Changing a minibinder against a DUF2378 family protein

The target is a DUF2378 family protein from Chloroflexota.

Target sequence: MPIAYTSFEPNVEVIGQNLLSFIQNVNAEHIEPVLRKYGLAVIEPEKWYPLQQWLDVLSDLAIQSGGMFDLVAIGAAISQTALMPPEVEKMPFEQFLFLVNDVYQMQHRNGKAGEVKVEKIADQHMKIVVRVPYPDDLEYGTTYGFAHRFLPKGTKILVEYDPSLKRRDQGGESTTIHVTWE

Starting binder: SFKEMIKKIAKKMKILKKEPSDNVSPQIAALMMAYSQKQTLKSKLKKAKKNKGKDGGDGGSIEELEEMLKFLEYLEKELSKMFQKALKKYKK

The predicted pose of the binder on its target:
């Protein structure tokens, strides 16, 4: 059964820069027809777009993901190319993760867009509980990408969905992701 | 629009100055947004200036973008100061 990504509220909007961060990390030949189909052939970074319009694109890509769009890889690329001030790039990874919800909220408006709750479980073990309308694999990928970007080169990183919980793509209420590193 | 995001960042900064907290995440998030919007606006301004001679000029639009950039740079600077001050307090 195909997954359909649906905004929590009908009037929520997302900033165009968020859309562009995804689009710039995907093969243009493959995504341009889908963008055109949903009226997003021209995206301005400063303009606000209906979140559902963007989620419809993501839902279409998930159906076509019979090999064409690796959301984990795309998420990792988004995180590795995200624009950051140098002083933020120098933050400890654990502290950076606590920013994610605040950034997410600033990128959306006009209703509940969801939330990202972060908890430190132990040294080198973070838990991230995601309640957002976006694909799980995209959130998984961005988590890995940030870990790779912030942690020292050569650090062994493990990102896992919590195996004891249903995630949102499996019909759960939220998605729980664990990040451990050595 | 840039104006709408800039207003959102400015409002966030004003609240944070009135209600200081050991939780610096909102300050840093606002700083990240200001930086990102600054880079985006610079790119758009560069394109607008490149096209000025070809389209007969829209100097008003360029001037507006430049004023927004100046204010956004101010917000970024203030948010960076708030972040650096909080960082020093945390490490002491």
């Amino acid at each position: 059964m195909p997954i359909a990504y649906t905004s929590f509220e009908p009037n929520v909007e997302v900033i165009g820069q968020n859309l562009l961060s995804f689009i710039q990390n995907v093969n243009a030949e493959h995504i341009e027809p889908v963008l055109r189909k949903y009226g997003l052939a021209v995206i301005e970074p400063e303009k606000w777009y209906p979140l559902q319009q963007w989620l419809d694109v993501l839902s279409d890509l998930a159906i076509q993901s019979g090999g064409m769009f690796d959301l984990v890889a795309i998420g990792a690329a988004i995180s590795q190319t995200a624009l950051m001030p140098p002083e933020v790039e120098k933050m400890p990874f654990e502290q950076f993760l606590f920013l994610v919800n605040d950034v997410y909220q600033m990128q959306h408006r006009n209703g509940k867009a969801g939330e990202v709750k972060v908890e430190k479980i132990a040294d080198q073990h973070m838990k991230i509980v995601v309640r957002v309308p976006y694909p799980d694999d995209l959130e998984y990928g961005t988590t890995y990408g940030f870990a790779h970007r912030f942690l020292p080169k050569g650090t062994k990183i493990l990102v896992e969905y919590d195996p004891s919980l249903k995630r949102r793509d499996q019909g759960g209420e939220s998605t729980t992701i664990h990040v451990t590193w050595e | 629009s840039f104006k709408e995001m800039i207003k959102k960042i400015a409002k966030k900064m004003k609240i944070l100055k009135k209600e200081p907290s050991d939780n610096v995440s909102p300050q840093i998030a606002a700083l990240m947004m200001a930086y990102s919007q600054k880079q985006t606006l610079k790119s758009k301004l560069k394109k607008a200036k490149k096209n000025k001679g070809k389209d007969g000029g829209d100097g008003g639009s360029i001037e507006e973008l430049e004023e927004m950039l100046k204010f956004l740079e101010y917000l970024e600077k203030e948010l960076s100061k708030m972040f650096q001050k909080a960082l020093k307090k945390y490490k002491k």

All structures and binding effects described here are computed and, however believable, have not been measured.

Round 1. The binder changes Y to V at position 35 and Q to K at position 84. Predicted affinity is much lower than for the starting design. In helix 2, Y35 lies against target L83, M84 and P85, whereas V35 loses M84, so valine may be too small to cover this nonpolar patch. Position 84, in helix 3, only grazes target E87 either way.

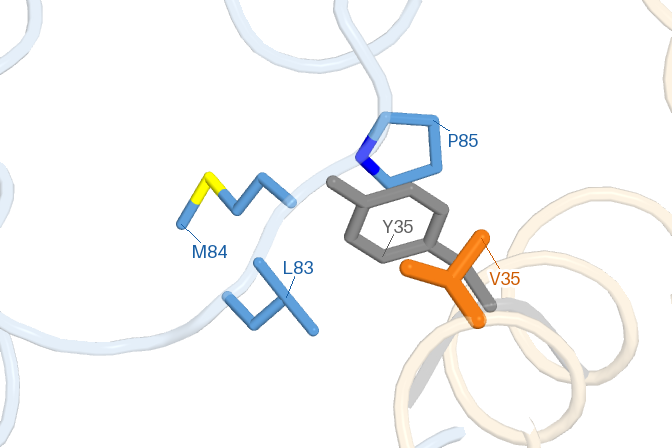
Y to V at position 35 beside target L83, M84 and P85, with the old side chain gray, the new one orange and target residues blue. In every panel, a dashed line is a polar contact in that particular model; some don't hold up in repeat predictions, and the text doesn't count them.

Round 2. With E to S at position 4 and A to F at position 29, the design scores far below the running best. Serine gives up helix 1's salt bridge to target R109. In helix 2, A29 nestles against target D102 and V103, but F29 meets M106 instead, and the binder shifts, losing contacts with target E46 and I15. The ring probably needs more room than this site offers.

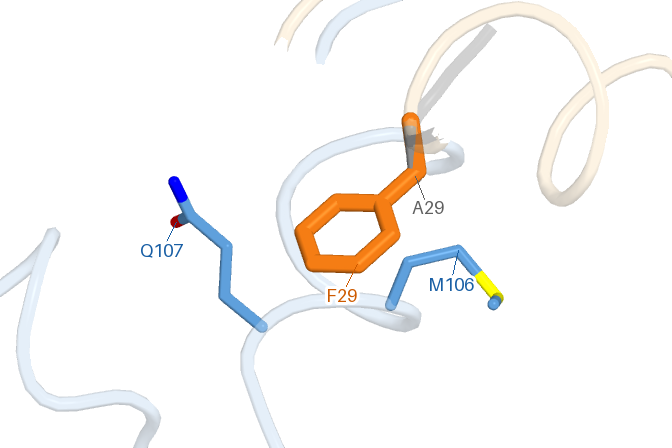
A to F at position 29 near target M106 and Q107, with the old binder overlaid on the new pose.

Round 3. The changes are E to Q at position 4 and S to M at position 80, and the modelled interface improves. Neutral Q4 trades the salt bridge with target R109 for packing against W48. In helix 3, M80 rests on target E87, to which serine donated a hydrogen bond. Added packing may outweigh these exposed polar bonds, though neither change is tested alone. Both are carried forward in the new running best.

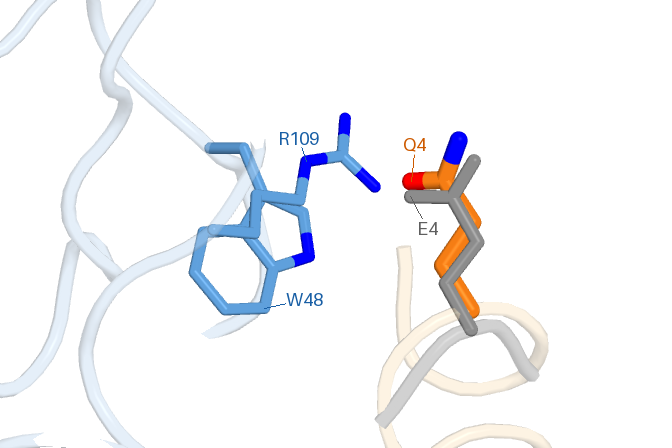
E to Q at position 4, with target W48 and R109.

Round 4. Helix 2 takes A to S at position 29 and S to N at position 36. This is a far poorer predicted binder, with no reliable placement on the target. In the running best, A29 fits against target D102 and V103, while S36 skims Q17 and L83. A hydroxyl at the first site or a larger amide at the second could be hard to accommodate.

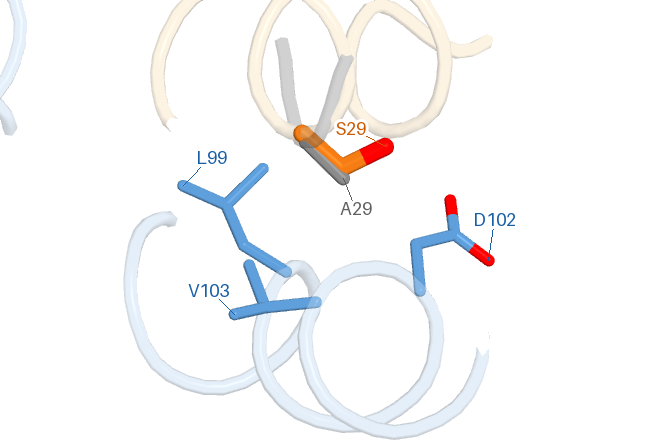
A to S at position 29, with target L99, D102 and V103.

Round 5. Helix 3 receives L to A at position 72 and K to F at position 91. The design scores far below the running best, and its binding position is uncertain. Neither original residue holds a steady target contact, so the contacts do not explain this. Shrinking a leucine might weaken the binder's own fold.

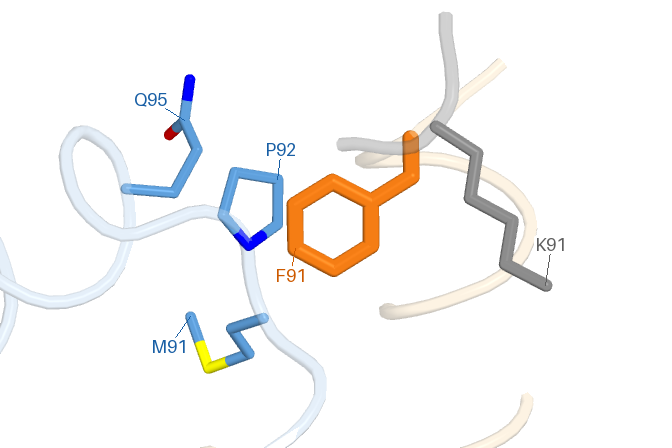
K to F at position 91, with target M91, P92 and Q95.

Round 6. After F to I at position 2 and S to N at position 36, the modelled interface deteriorates sharply. In helix 1, I2 still meets target E46, but the neighbouring S1 loses its backbone hydrogen bond to that residue, and binder Q4 leaves target W48. N36 only brushes target L83. It also features in round 4, which casts suspicion on it without isolating it.

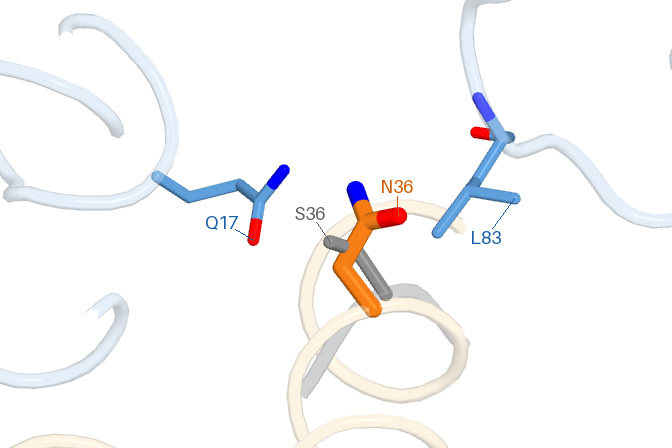
S to N at position 36, with target Q17 and L83.

Round 7. The binder changes M to Q at position 5 and T to I at position 40, and predicted affinity is lower. In helix 2, isoleucine extends threonine's contact with target P45 to Q17 and L83. In helix 1, however, M5 spans target I15 and W48, while Q5 keeps only W48, and binder Q4 and K8 come away from that ring. A polar amide seems a poor substitute for methionine on this hydrophobic surface.

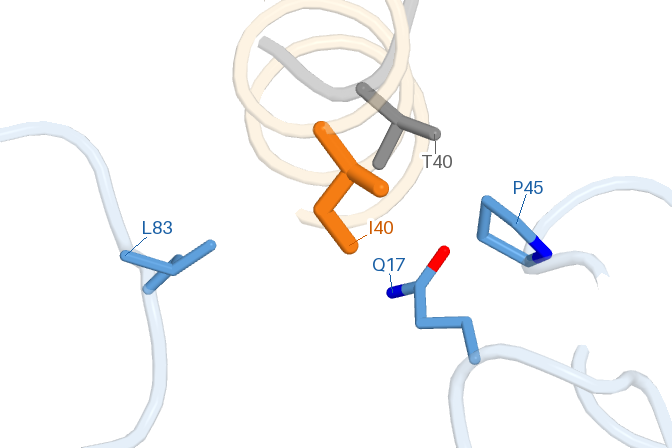
T to I at position 40, with target Q17, P45 and L83.

Round 8. Helix 1 takes K to I at position 8 and I to F at position 9, giving a much poorer predicted binder. K8 lies along target W48 and M106 and hydrogen bonds to the H108 backbone. I8 touches W48 and R109 but has no side-chain donor for that bond. F9 loses isoleucine's faint contact with M106, and binder Q4 and M5 leave W48, suggesting a poorly seated helix.

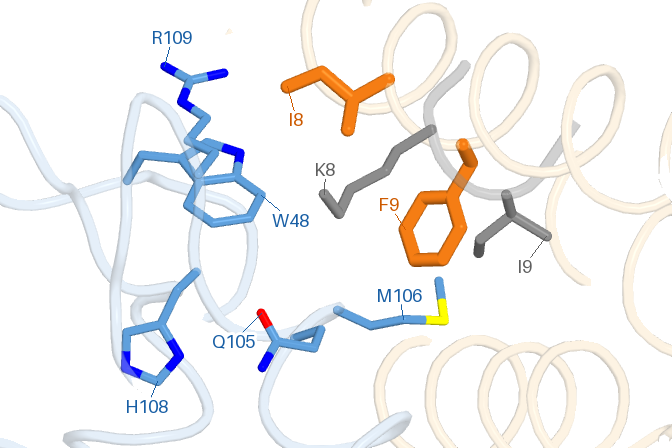
K to I at position 8 and I to F at position 9, with target W48, Q105, M106, H108 and R109.

Round 9. With F to M at position 2 and Y to I at position 35, the design scores far below the running best and cannot be placed with confidence. The changes remove the binder's rings from target E46 and from the L83, M84 and P85 patch. As in round 1, a branched aliphatic residue at 35 may cover that patch poorly.

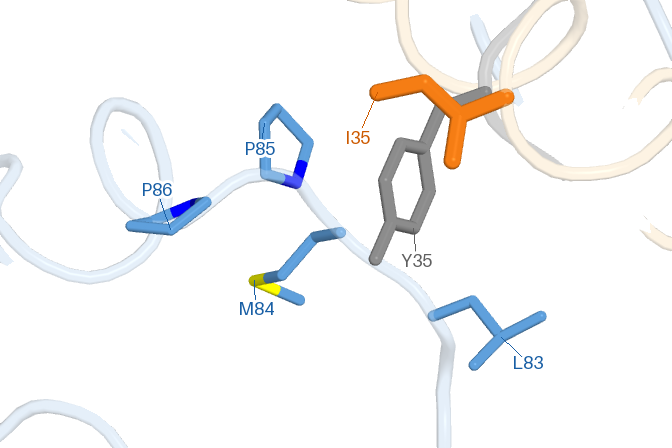
Y to I at position 35, with target L83, M84, P85 and P86.

Round 10. The changes are S to R at position 1 and Q to N at position 37. The modelled interface deteriorates. At the binder's tip, S1 shares a backbone hydrogen bond with target E46, which R1 hardly reaches despite its opposite charge. In helix 2, position 37 swaps a faint contact with E46 for one with target Q17. Binder K8 also loses its bond to target H108, and K44 its salt bridge to target E44, which may add to the cost.

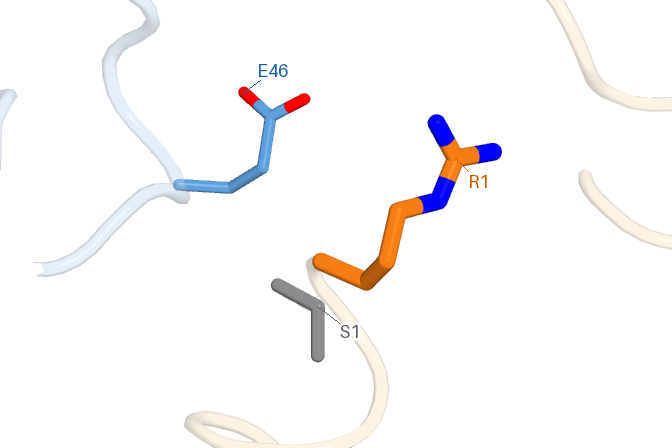
S to R at position 1, with target E46.

Round 11. Following Q to E at position 37 and F to H at position 83, predicted affinity is much lower, and no dependable pose emerges. In helix 3, F83 leans on target E87 and M91, a role that may suit the more polar histidine less well. E37 could also bring unwelcome negative charge near target E46.

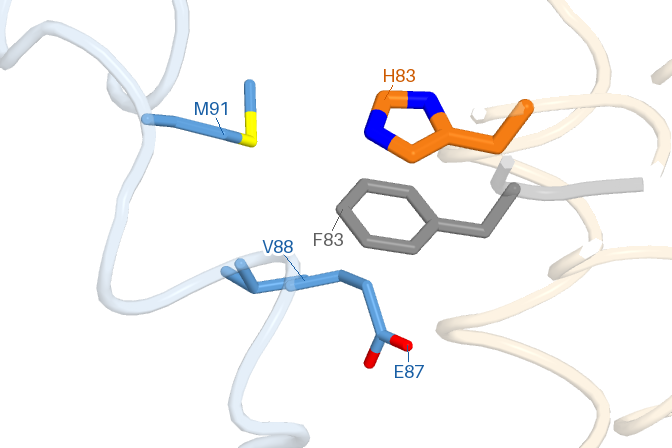
F to H at position 83, with target E87, V88 and M91.

Round 12. Helix 2 takes S to D at position 36 and K to E at position 44. The result is a far poorer predicted binder. K44 forms salt bridges with target E44 and E46, whereas the new glutamate sits close to E46, where like charges should repel. D36 skims target Q17 and L83 as serine does, but its charge may be costly there too.

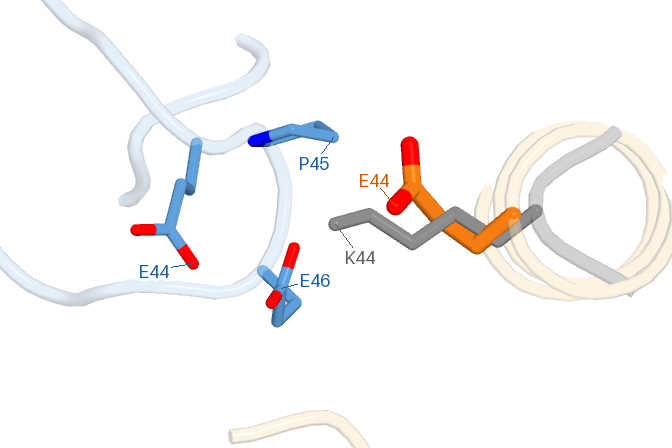
K to E at position 44, with target E44, P45 and E46.

Round 13. With Y to F at position 35 and T to I at position 40, the design scores above the running best. F35 keeps tyrosine's contacts with target L83, M84 and P85, so the hydroxyl appears dispensable. I40 adds target Q17 to the contact with P45. Both changes replace a hydroxyl-bearing residue with a nonpolar one, which plausibly suits this surface, and both enter the new running best. The return of I40 also points to Q5 as the likelier liability in round 7.

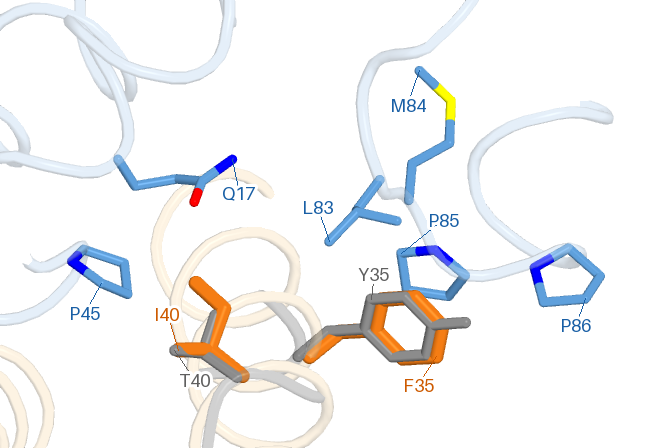
Y to F at position 35 and T to I at position 40, with target Q17, P45, L83, M84, P85 and P86.

Round 14. The binder changes I to K at position 9 and Q to M at position 39, and the modelled interface deteriorates greatly. Where I9 only grazes target M106, K9 presses against it and hydrogen bonds to the Q105 backbone. Yet binder K8 loses M106, M5 loses I15 and S1 loses its bond to E46, so the new contacts may come at the expense of helix 1's fit. In helix 2, position 39 stays marginal to target L83.

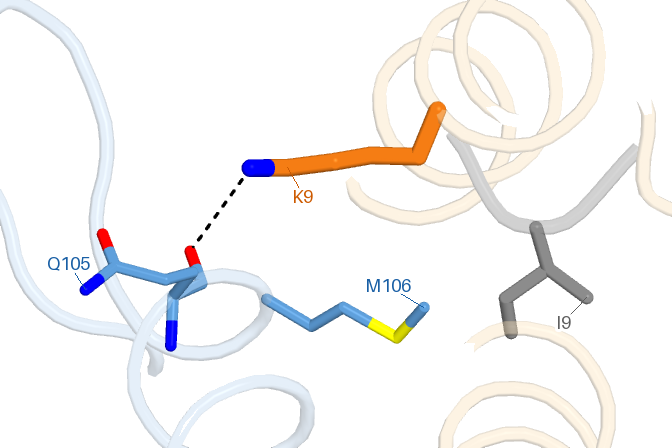
I to K at position 9 near target Q105 and M106, with the old binder overlaid on the new pose.

Round 15. After I to T at position 28 and K to F at position 91, predicted affinity is much lower. In helix 2, I28 fits among target V88, M91 and L99. The smaller, more polar threonine loses M91 and probably underfills this hydrophobic site. Binder F91 gains contacts with target P92 and Q95, but as in round 5, the design carrying it falls well short.

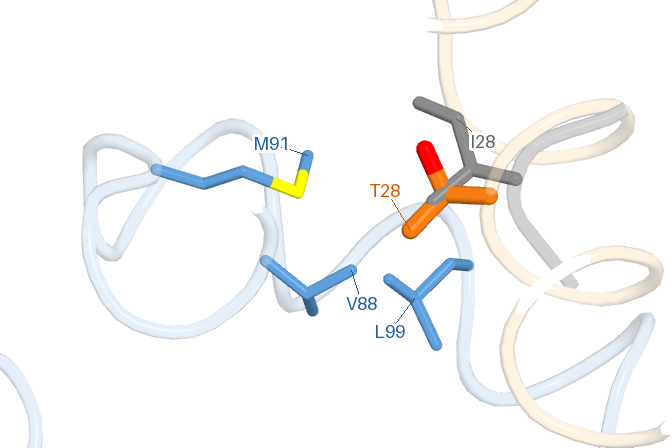
I to T at position 28, with target V88, M91 and L99.

Round 16. Helix 2 receives P to K at position 26 and L to I at position 31. The design scores far below the running best. K26 turns proline's packing against target D102 into a salt bridge, but I31 retains little of leucine's contact with target P85, and binder F83 loses target E87 and M91. The new ion pair seemingly cannot repay the lost packing.

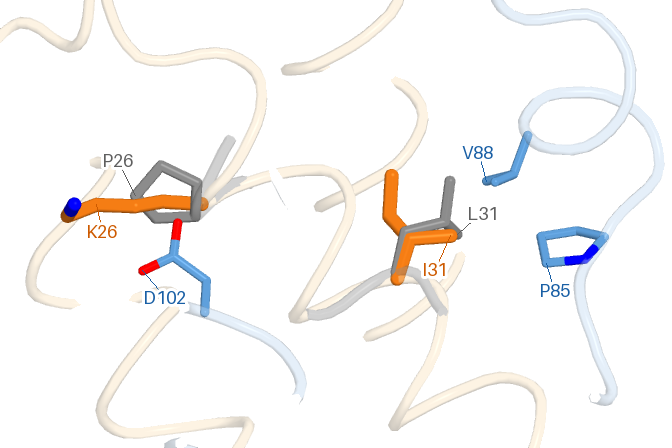
P to K at position 26 and L to I at position 31, with target P85, V88 and D102.

Round 17. With F to Y at position 2 and K to H at position 44, predicted affinity is essentially unchanged, and the running best stays. Y2 keeps a ring against target E46, while H44 gives up the salt bridges to target E44 and E46. Unless tyrosine compensates, those bridges contribute little, and round 12 more likely reflects the added negative charges.

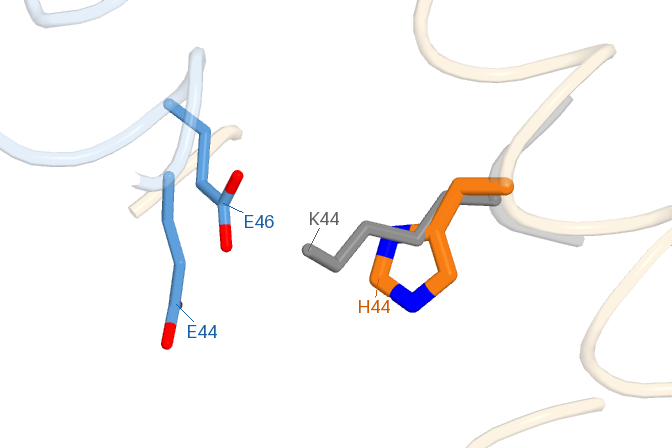
K to H at position 44, with target E44 and E46.

Round 18. The changes are Q to N at position 39 and I to L at position 40. The design scores about level with the running best, and neither is kept. L40 covers target Q17 and P45 as isoleucine does, suggesting that either shape serves. N39 settles more firmly against target L83, while binder S36 leaves it.

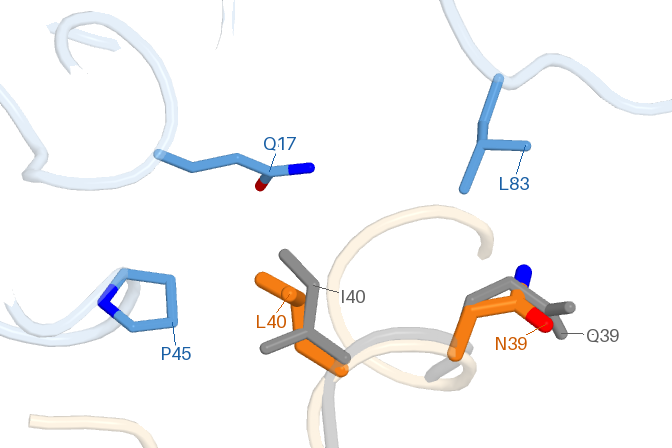
I to L at position 40 and Q to N at position 39, with target Q17, P45 and L83.

The best design overall comes from round 13 and is a better predicted binder than the start, with a confidently modelled interface. It carries E to Q at position 4, Y to F at position 35, T to I at position 40 and S to M at position 80.

Final binder: SFKQMIKKIAKKMKILKKEPSDNVSPQIAALMMAFSQKQILKSKLKKAKKNKGKDGGDGGSIEELEEMLKFLEYLEKELMKMFQKALKKYKK

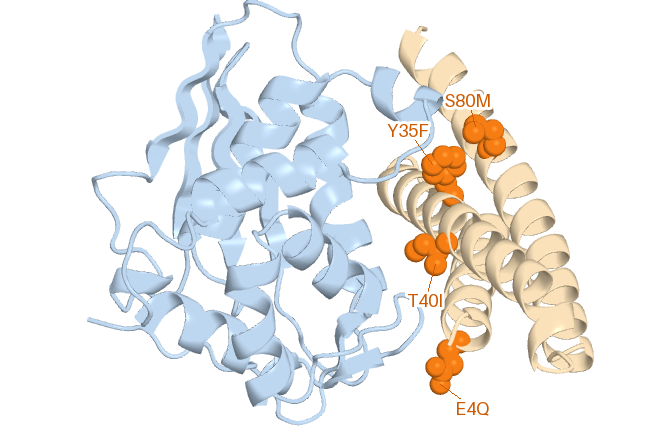
The whole final complex, with the target pale blue, the binder pale orange and side chains that differ from the start as orange spheres.

The predictions favor a binder that covers this target's nonpolar surface closely, although the paired changes make each position's preference an inference. Helix 2 carries most of the interface. It appears to need a full-sized hydrophobic residue at 28 against target V88, M91 and L99, a small alanine at 29 against D102 and V103, and leucine at 31 against P85. An aromatic ring at 35 suits target L83, M84 and P85, and isoleucine or leucine at 40 suits Q17 and P45. Binder M32 and M33, never varied, reach the target surfaces around F96 and M106.

In helix 1, the predictions favor a ring at 2 beside target E46, Q4 against W48, M5 across I15 and W48, and K8 bonding to the H108 backbone. In helix 3, they favor M80 and F83 against target E87, with F83 also reaching V88 and M91.

They argue against smaller or more polar residues at the hydrophobic sites, bulk at 29, asparagine or aspartate at 36, and negative charge near target E44 and E46. A new salt bridge or hydrogen bond is not expected to pay if it disturbs the packing around it.